Nanobody mutations against an AP2-like integrase N-terminal domain-containing protein from Eubacteriales

Target sequence: MVYKDSKNGKYRGCFSAGGKRVKLKYWNTPEEAFTEYKTVKEKIIKEYAERYRGQIDEKVYNAMMEWEIEITD

Starting nanobody (the binder), numbered sequentially along the chain: QVQLVESGGGLVQAGGSLRLSCAASGIIDSINYMGWYRQAPGKERELVAGIFIRIGLIYYADSVKGRFTISRDNAKNTVYLQMNSLKPEDTAVYYCAALLDDPYSDPYWGQGTQVTVSS

In silico complex, binder last:
């Protein structure tokens, strides 16, 4: 999810992964922050798909490998 | 070692609702994925809904989207499946499964709970 920092007026993606809060780079626009958020989150989803391949259904694996993060995600 | 116990199955009329529970116990810190699966007589076991706990990703089979909801109660180490607008085609034994951090470990399975939807 992309957040606006009230102190500096800039935007960044934040999410939880592996039980940790991940905070991404600051950007001047929400669109730039979302682009980074989408890239990083999709990479993590693909890493999980590969980690569990053979243990999750192939439909789940394929959906994760093709997953597209939307701005509401 | 992880133990999974399902509950909440039963007989219900078409259009009705049931809520399944899967309580996890044992060494649960290593669980990364929990899912609901179902198997009808003469059919292969199929995924219904799954949750990747550490990344918050939820998947639904197309046949249940909009009708079933998977959720998790971290405090109780319990995963739920809310099943609404049930159809006779949903009749099956429902199983809970868990996958650990180690991708070479076999999945853990519950004993199953019967769901029967009458027309």
């Amino acid at each position: 999810m992309v957040y606006k920092d009230s102190k500096n007026g800039k935007y960044r993606g934040c999410f939880s992964a592996g039980g940790k809060r991940v905070k991404l780079k600051y950007w001047n626009t929400p669109e730039e922050a979302f682009t980074e958020y989408k890239t990083v989150k999709e990479k993590i989803i693909k890493e999980y798909a590969e980690r569990y391949r053979g243990q999750i259904d192939e439909k789940v694996y394929n959906a994760m490998m093709e997953w597209e993060i939307e701005i509401t995600d | 070692q992880v133990q999974l116990v399902e509950s909440g199955g039963g007989l219900v009329q078409a259009g009705g609702s049931l809520r399944l529970s899967c309580a996890a116990s044992g060494i649960i810190d290593s669980i990364n994925y929990m899912g609901w699966y179902r198997q009808a007589p003469g059919k292969e076991r199929e995924l219904v809904a799954g949750i990747f706990i550490r990344i918050g990703l939820i998947y639904y089979a197309d046949s249940v989207k909009g009708r079933f909801t998977i959720s998790r109660d971290n405090a109780k180490n319990t995963v739920y499946l809310q099943m609404n607008s049930l159809k006779p085609e949903d009749t099956a034994v429902y199983y809970c499964a868990a996958l650990l951090d180690d991708p070479y470990s076999d999945p853990y399975w519950g004993q199953g709970t019967q769901v029967t939807v009458s027309s």

Every structure and outcome here is a computed prediction, not a laboratory measurement.

Trial 1. Phe52→Tyr + Ile55→Val renders the binder less sticky toward the target in the prediction. These CDR2 mutations add a hydroxyl to one side chain and shorten another. Neither the variant nor the starting design docks reliably, so contacts cannot explain the difference. The starting design remains the baseline, the best design so far.

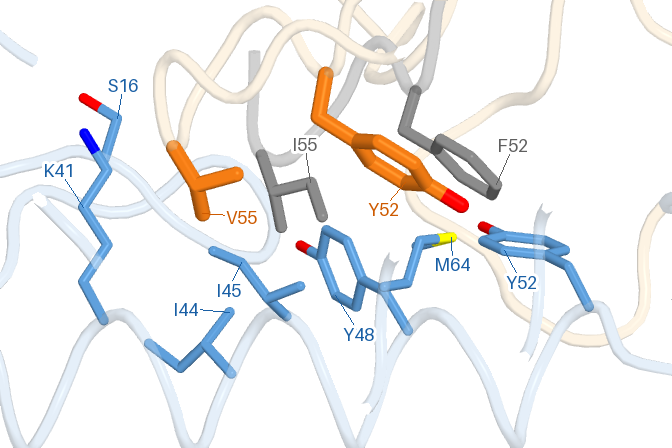
Phe52→Tyr + Ile55→Val near target Ile45, Tyr48 and Met64, with old side chains in gray, new ones in orange and target residues in blue. The close-ups each come from a single predicted structure, whose polar contacts are dashed; only those that persist from model to model count as bonds in the text.

Trial 2. In the Ile55→Thr + Tyr104→Ser variant, predicted recognition of the target is poorer. Smaller, polar side chains replace an aliphatic one in CDR2 and an aromatic one in CDR3. There is again no dependable binding mode to interpret, and the pair is dropped.

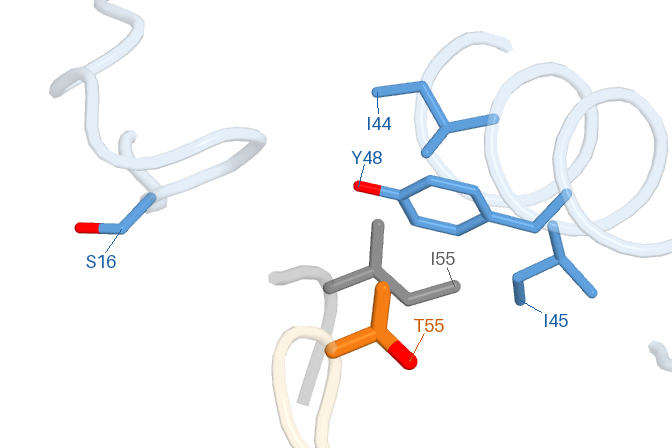
Ile55→Thr with target Ser16, Ile44, Ile45 and Tyr48.

Trial 3. The Phe52→Met + Ile55→Trp variant, set against the baseline, is a weaker predicted binder. Both CDR2 positions stay hydrophobic, with 52 more flexible and 55 much bulkier. The binder's placement is still uncertain, and neither mutation is kept.

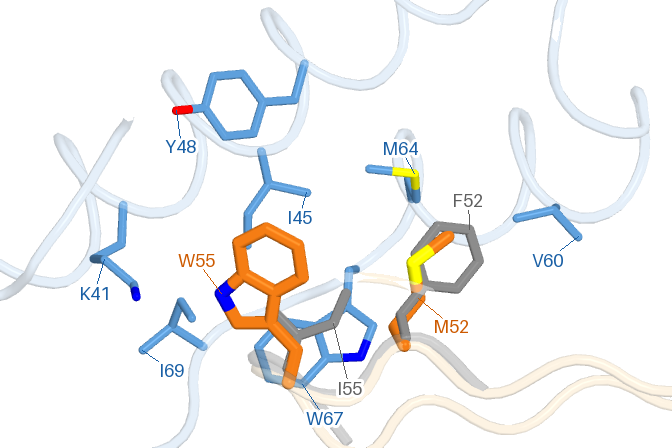
Phe52→Met + Ile55→Trp with target Ile45, Tyr48, Met64 and Trp67, the old binder overlaid on the new pose.

Trial 4. For Asn32→Asp + Arg54→Lys, the predicted binding call is improved, and a well-defined pose appears. In CDR1, Asp32 lies against and hydrogen-bonds to Tyr52 on a target helix, and in CDR2, Lys54 rests on Gly18 in a target loop. A carboxylate is a good acceptor for a tyrosine hydroxyl, which may help fix the pose, but either mutation could be responsible. Both enter the baseline.

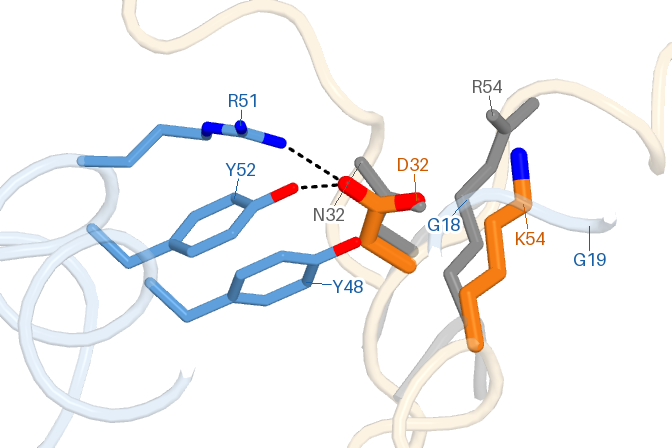
Asn32→Asp + Arg54→Lys with target Gly18, Arg51 and Tyr52.

Trial 5. Computed against the new baseline, Leu99→Phe is negative for binding. Leu99 in CDR3 sits against Gln55 in a target loop, and with phenylalanine the pose becomes unreliable. The larger ring may be hard to accommodate in CDR3 as it stands, so leucine stays.

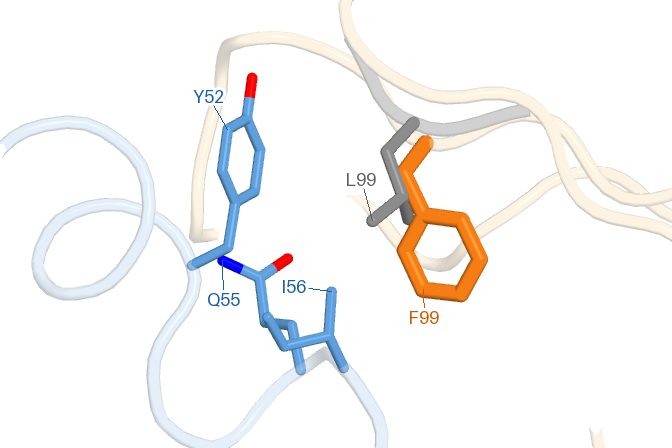
Leu99→Phe with target Tyr52, Gln55 and Ile56.

Trial 6. Variant Leu99→Arg + Ser105→Gly is predicted to be affinity-lowering. In the baseline both residues meet target Gln55, Leu99 by packing and Ser105 through a backbone hydrogen bond. The variant has no settled pose, perhaps because of the added charge or a looser CDR3, and is discarded.

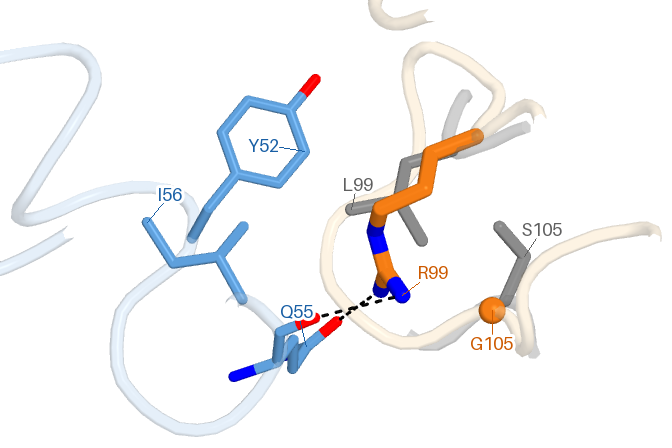
Leu99→Arg + Ser105→Gly with target Tyr52, Gln55 and Ile56.

Trial 7. Ile55→Phe + Pro103→Ser makes the modelled binder less sticky toward the target. Binder Ile55 leans on target Tyr48 and forms a backbone hydrogen bond to target Lys41, while the Pro103 backbone bonds to target Gln55. The variant no longer docks convincingly. A poorly fitting ring or the loss of proline's rigidity could account for this, and the baseline stands.

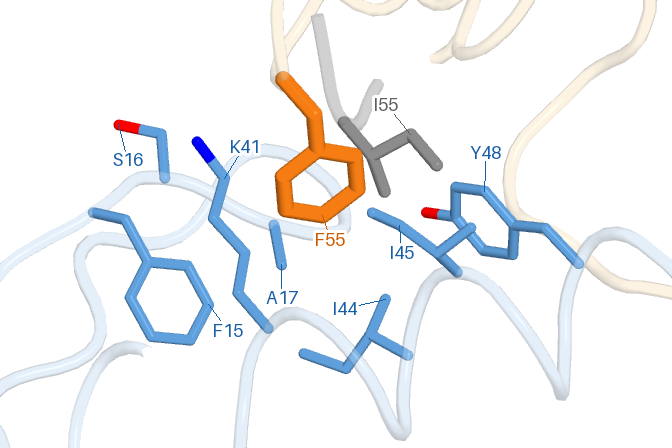
Ile55→Phe with target Lys41, Ile44, Ile45 and Tyr48.

Trial 8. In the Asp101→Glu + Asp102→Tyr variant, predicted recognition of the target is better. CDR3 position 101 only grazes target Tyr52, before and after. Asp102 brushes target Gln55, whereas Tyr102 has no consistent partner. These contacts do not explain the gain, but both mutations are carried forward.

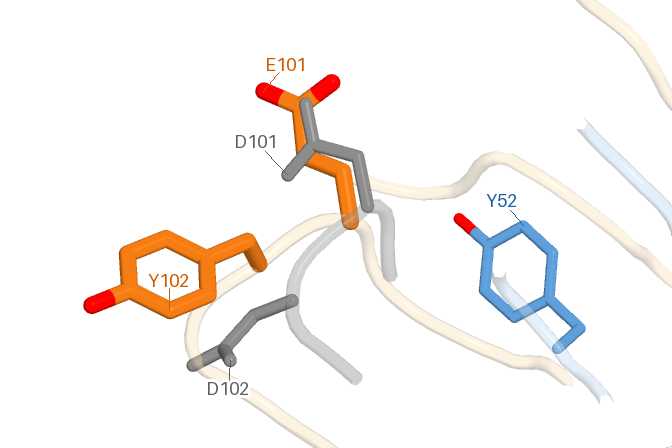
Asp101→Glu + Asp102→Tyr with target Tyr52.

Trial 9. The Leu99→Phe variant, set against this updated baseline, is a much weaker predicted binder. Leu99 now packs against both Tyr52 and Gln55 of the target, and phenylalanine again leaves the pose unresolved. Leucine seems the better fit in these surroundings and is retained.

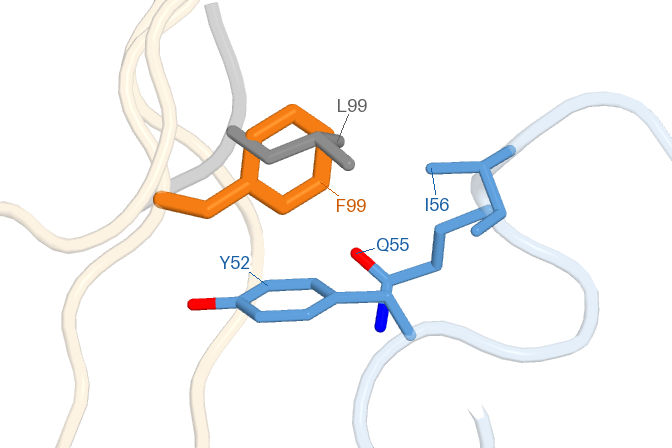
Leu99→Phe with target Tyr52, Gln55 and Ile56.

Trial 10. For Lys54→Tyr + Leu99→Ala, the predicted binding call is greatly weakened. Baseline Lys54 lies on target Gly18, and their backbones share a hydrogen bond. Alanine removes most of the side chain that meets target Tyr52 and Gln55. With two contact sites altered and no reliable pose left, the blame cannot be divided. Neither mutation is kept.

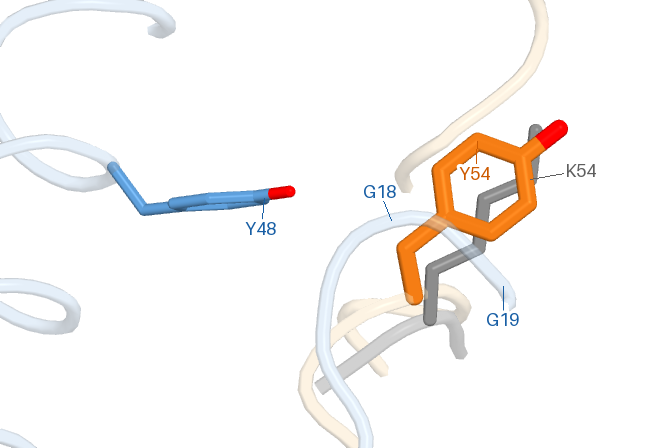
Lys54→Tyr with target Gly18, Gly19 and Tyr48.

Trial 11. Computed against the baseline, Leu99→Thr is strongly negative for binding. Leucine's packing on target Tyr52 and Gln55 gives way to an uncertain pose. Threonine is shorter and more polar, which suggests that this position needs enough nonpolar surface to reach those residues. The baseline is unchanged.

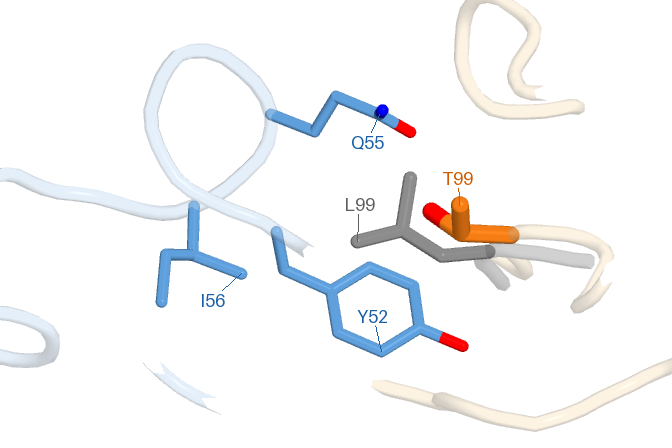
Leu99→Thr with target Tyr52, Gln55 and Ile56.

Trial 12. Variant Asp106→Gln + Pro107→His is predicted to be affinity-enhancing. CDR3 position 106 has no lasting target contact in either form. Pro107 only skims target Gln55, but His107 packs against it and hydrogen-bonds to its backbone, which a proline side chain cannot do. The binder's Tyr102 also gains a backbone hydrogen bond to target Tyr52. Histidine is the more evident contributor, though it is not tested alone, and both mutations join the baseline.

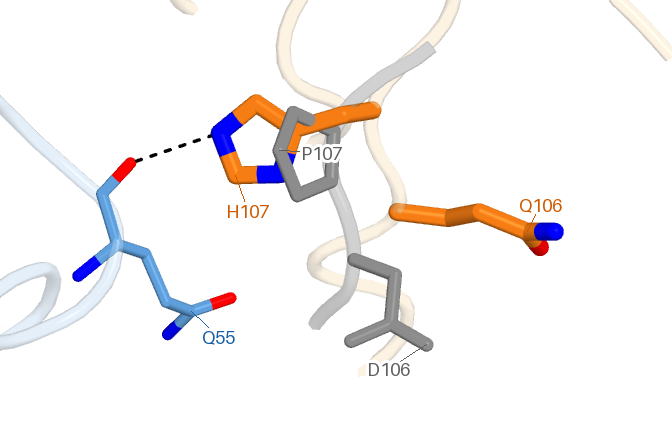
Asp106→Gln + Pro107→His with target Gln55.

Trial 13. Tyr59→His + Glu101→Lys leaves the binder less sticky toward the target in the model. Tyr59 in CDR2 covers Lys59, Val60 and Ala63 on a target helix, while the smaller histidine reaches only Val60. Lys101, like glutamate, hardly meets target Tyr52. Binder Asp32 gains a salt bridge to target Arg51, but Tyr102 loses its hold on target Arg51 and its hydrogen bond to target Tyr52, and framework Tyr37 loses its bond to target Asp57. Reduced packing and the charge reversal are both plausible causes, and the pair is dropped.

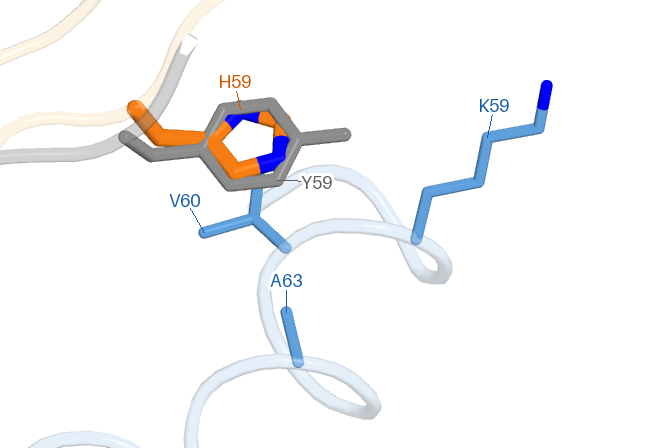
Tyr59→His with target Lys59, Val60 and Ala63.

Trial 14. In the Lys54→His + Glu101→Asp variant, predicted recognition of the target is poorer. His54 keeps lysine's packing and backbone bond with target Gly18. Asp101 goes beyond glutamate's glancing contact, forming a salt bridge to target Arg51 and a hydrogen bond to target Tyr52. Binder Ile55, however, comes away from target Ala17. That loss may outweigh the polar gains, but the contacts give no clear answer. The baseline stands.

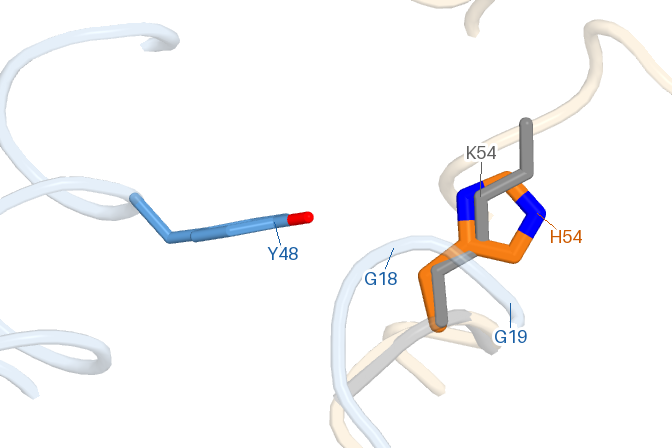
Lys54→His with target Gly18, Gly19 and Tyr48.

Trial 15. The Gly56→Asp + Leu99→Phe + Tyr102→Asp variant, set against the baseline, is a stronger predicted binder. Phe99 keeps leucine's contacts with target Tyr52 and Gln55 and extends to Ile56. In CDR2, Asp56 brushes target Ser16, where glycine had no steady partner. Position 102, back to its original aspartate, trades its contacts with target Arg51 and Tyr52 for light touches on Tyr52 and Gln55. Binder Glu101 and Pro103 now engage target Tyr52 and Asp32 meets target Tyr48, while contacts with target Ala17, Asp57 and Lys59 are lost. Phenylalanine lowers predicted binding in trials 5 and 9, so its fit apparently depends on other residues, perhaps those at 102, 106 and 107. All three mutations are carried forward.

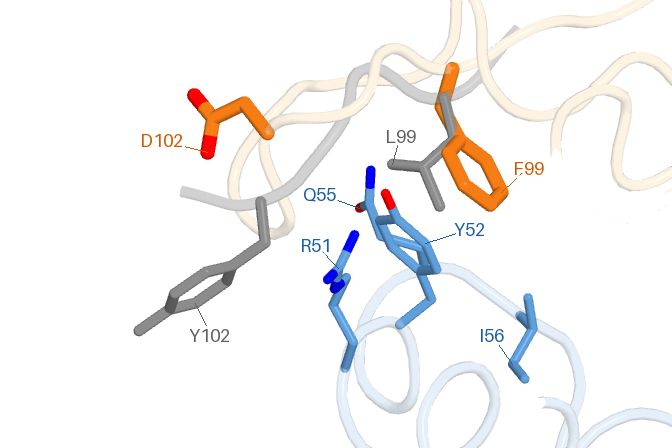
Leu99→Phe + Tyr102→Asp with target Arg51, Tyr52, Gln55 and Ile56.

Trial 16. For Ile55→Leu + Leu57→Phe, the predicted binding call is sharply weakened. Leu55 keeps target Tyr48 and adds Ile45, but lacks isoleucine's backbone bond to target Lys41. In CDR2, Phe57 adds target Ala63 to leucine's partners, Ile45, Met64 and Trp67. Contacts with target Asp57 and Lys59 return, while binder Asp32 and Pro103 leave target Tyr48 and Tyr52, respectively. Shape may matter more than added bulk on this hydrophobic patch. Neither mutation is kept.

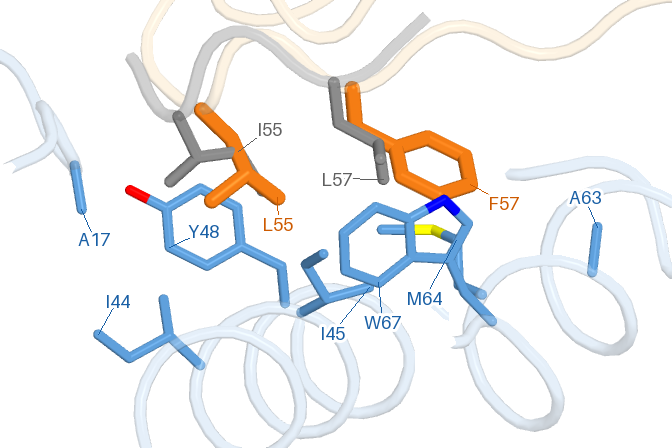
Ile55→Leu + Leu57→Phe with target Ile45, Tyr48, Ala63, Met64 and Trp67.

Trial 17. Computed against the baseline, Ile55→Val is strongly negative for binding. Removing a single methylene from the residue that meets target Tyr48 and Lys41 is enough to leave no trustworthy pose. Isoleucine's exact length and branching probably help seat CDR2, and it stays.

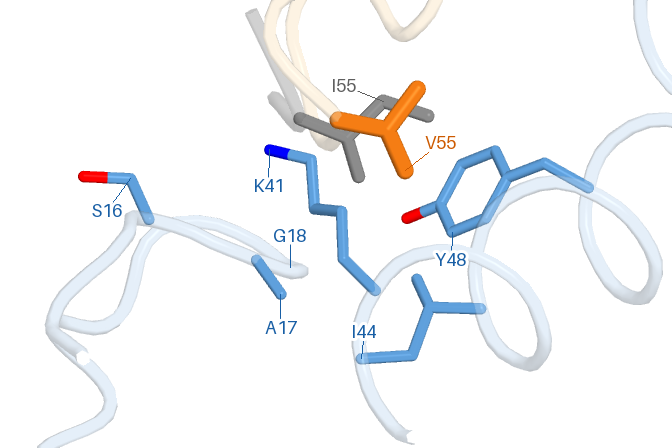
Ile55→Val with target Ala17, Lys41, Ile44 and Tyr48.

Trial 18. Variant Pro103→His is predicted to be strongly affinity-lowering. Pro103 rests on target Arg51 and Tyr52, whereas histidine finds no stable contact. Binder Phe99 also loses target Gln55, Asp32 loses target Tyr48, and Glu101 exchanges its backbone bond to target Tyr52 for a salt bridge to Arg51. These wider changes suggest that proline holds CDR3 in shape, and it is retained.

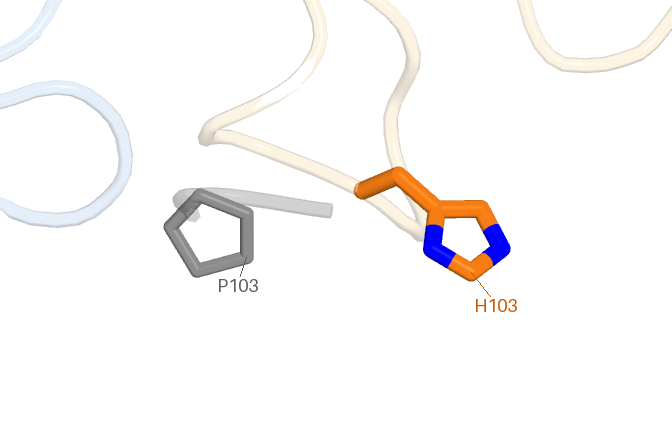
Pro103→His, with the old binder overlaid on the new pose and no target residue near enough to draw.

Trial 19. Phe52→Leu renders the binder stickier toward the target in the prediction. Phe52 contacts target Tyr48, Ile56, Val60 and Met64, while leucine contacts target Tyr52 and Met64. Binder Tyr37 now packs against and hydrogen-bonds to target Asp57, and Lys54 reaches target Tyr48. In exchange, binder Asp32, Leu57 and Phe99 lose target Tyr48, Met64 and Ile56, respectively. The smaller side chain may let the two surfaces settle together better. The mutation is kept.

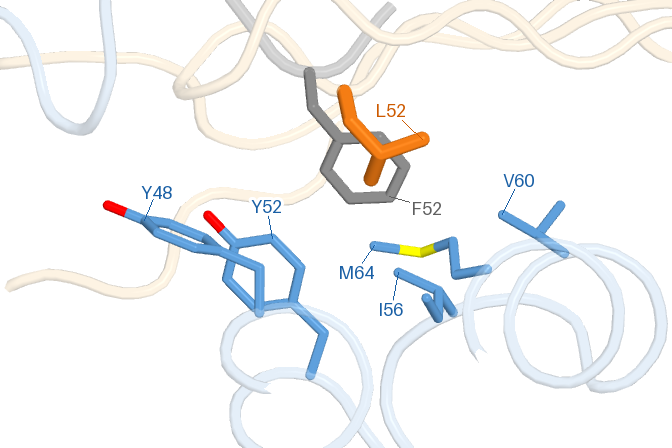
Phe52→Leu with target Tyr48, Tyr52, Ile56, Val60 and Met64.

The trial 19 design is the best overall, with a confidently modelled interface and far better predicted binding than the start. It carries Asn32→Asp + Phe52→Leu + Arg54→Lys + Gly56→Asp + Leu99→Phe + Asp101→Glu + Asp106→Gln + Pro107→His.

Final sequence: QVQLVESGGGLVQAGGSLRLSCAASGIIDSIDYMGWYRQAPGKERELVAGILIKIDLIYYADSVKGRFTISRDNAKNTVYLQMNSLKPEDTAVYYCAAFLEDPYSQHYWGQGTQVTVSS

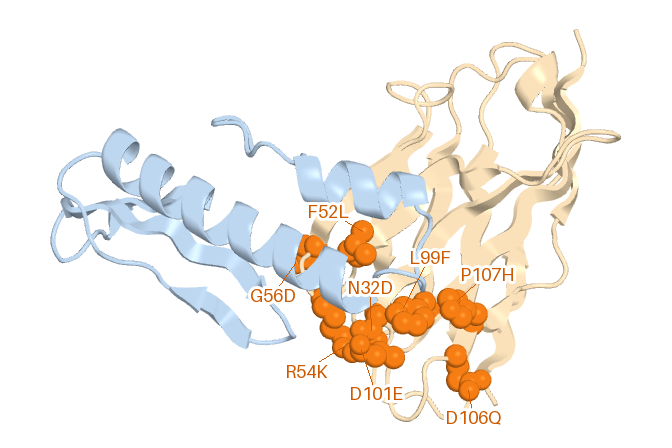
The whole final complex, with the target in pale blue, the binder in pale orange and side chains that differ from the start as orange spheres.

On the target's hydrophobic helical surface, the predictions favor closely fitting aliphatic side chains from CDR2: Ile55 against target Ala17, Ile45 and Tyr48, Leu52 against target Tyr52 and Met64, and Leu57 against target Ile45 and Trp67. Beside them, the binder's Tyr59 spreads its ring over target Lys59, Val60 and Ala63, and Lys54 meets target Gly18 backbone to backbone. Framework Tyr37 and Leu47 lie against target Asp57.

Around target Arg51, Tyr52 and Gln55, they favor an acidic Asp32 bonding to Tyr52, Glu101 pairing with Arg51, and a hydrogen-bonding ring, His107, at Gln55, although these mutations are only tested in pairs. CDR3 also appears to need proline at 103 and a sizeable hydrophobic residue at 99, with phenylalanine favored only alongside the later changes.

The predictions argue against replacing the binder's Ile55 or Pro103, and against small or charged residues at 99. They also give no support to adding bulk or salt bridges at the expense of existing packing, since several variants gain such contacts and still have weaker predicted binding.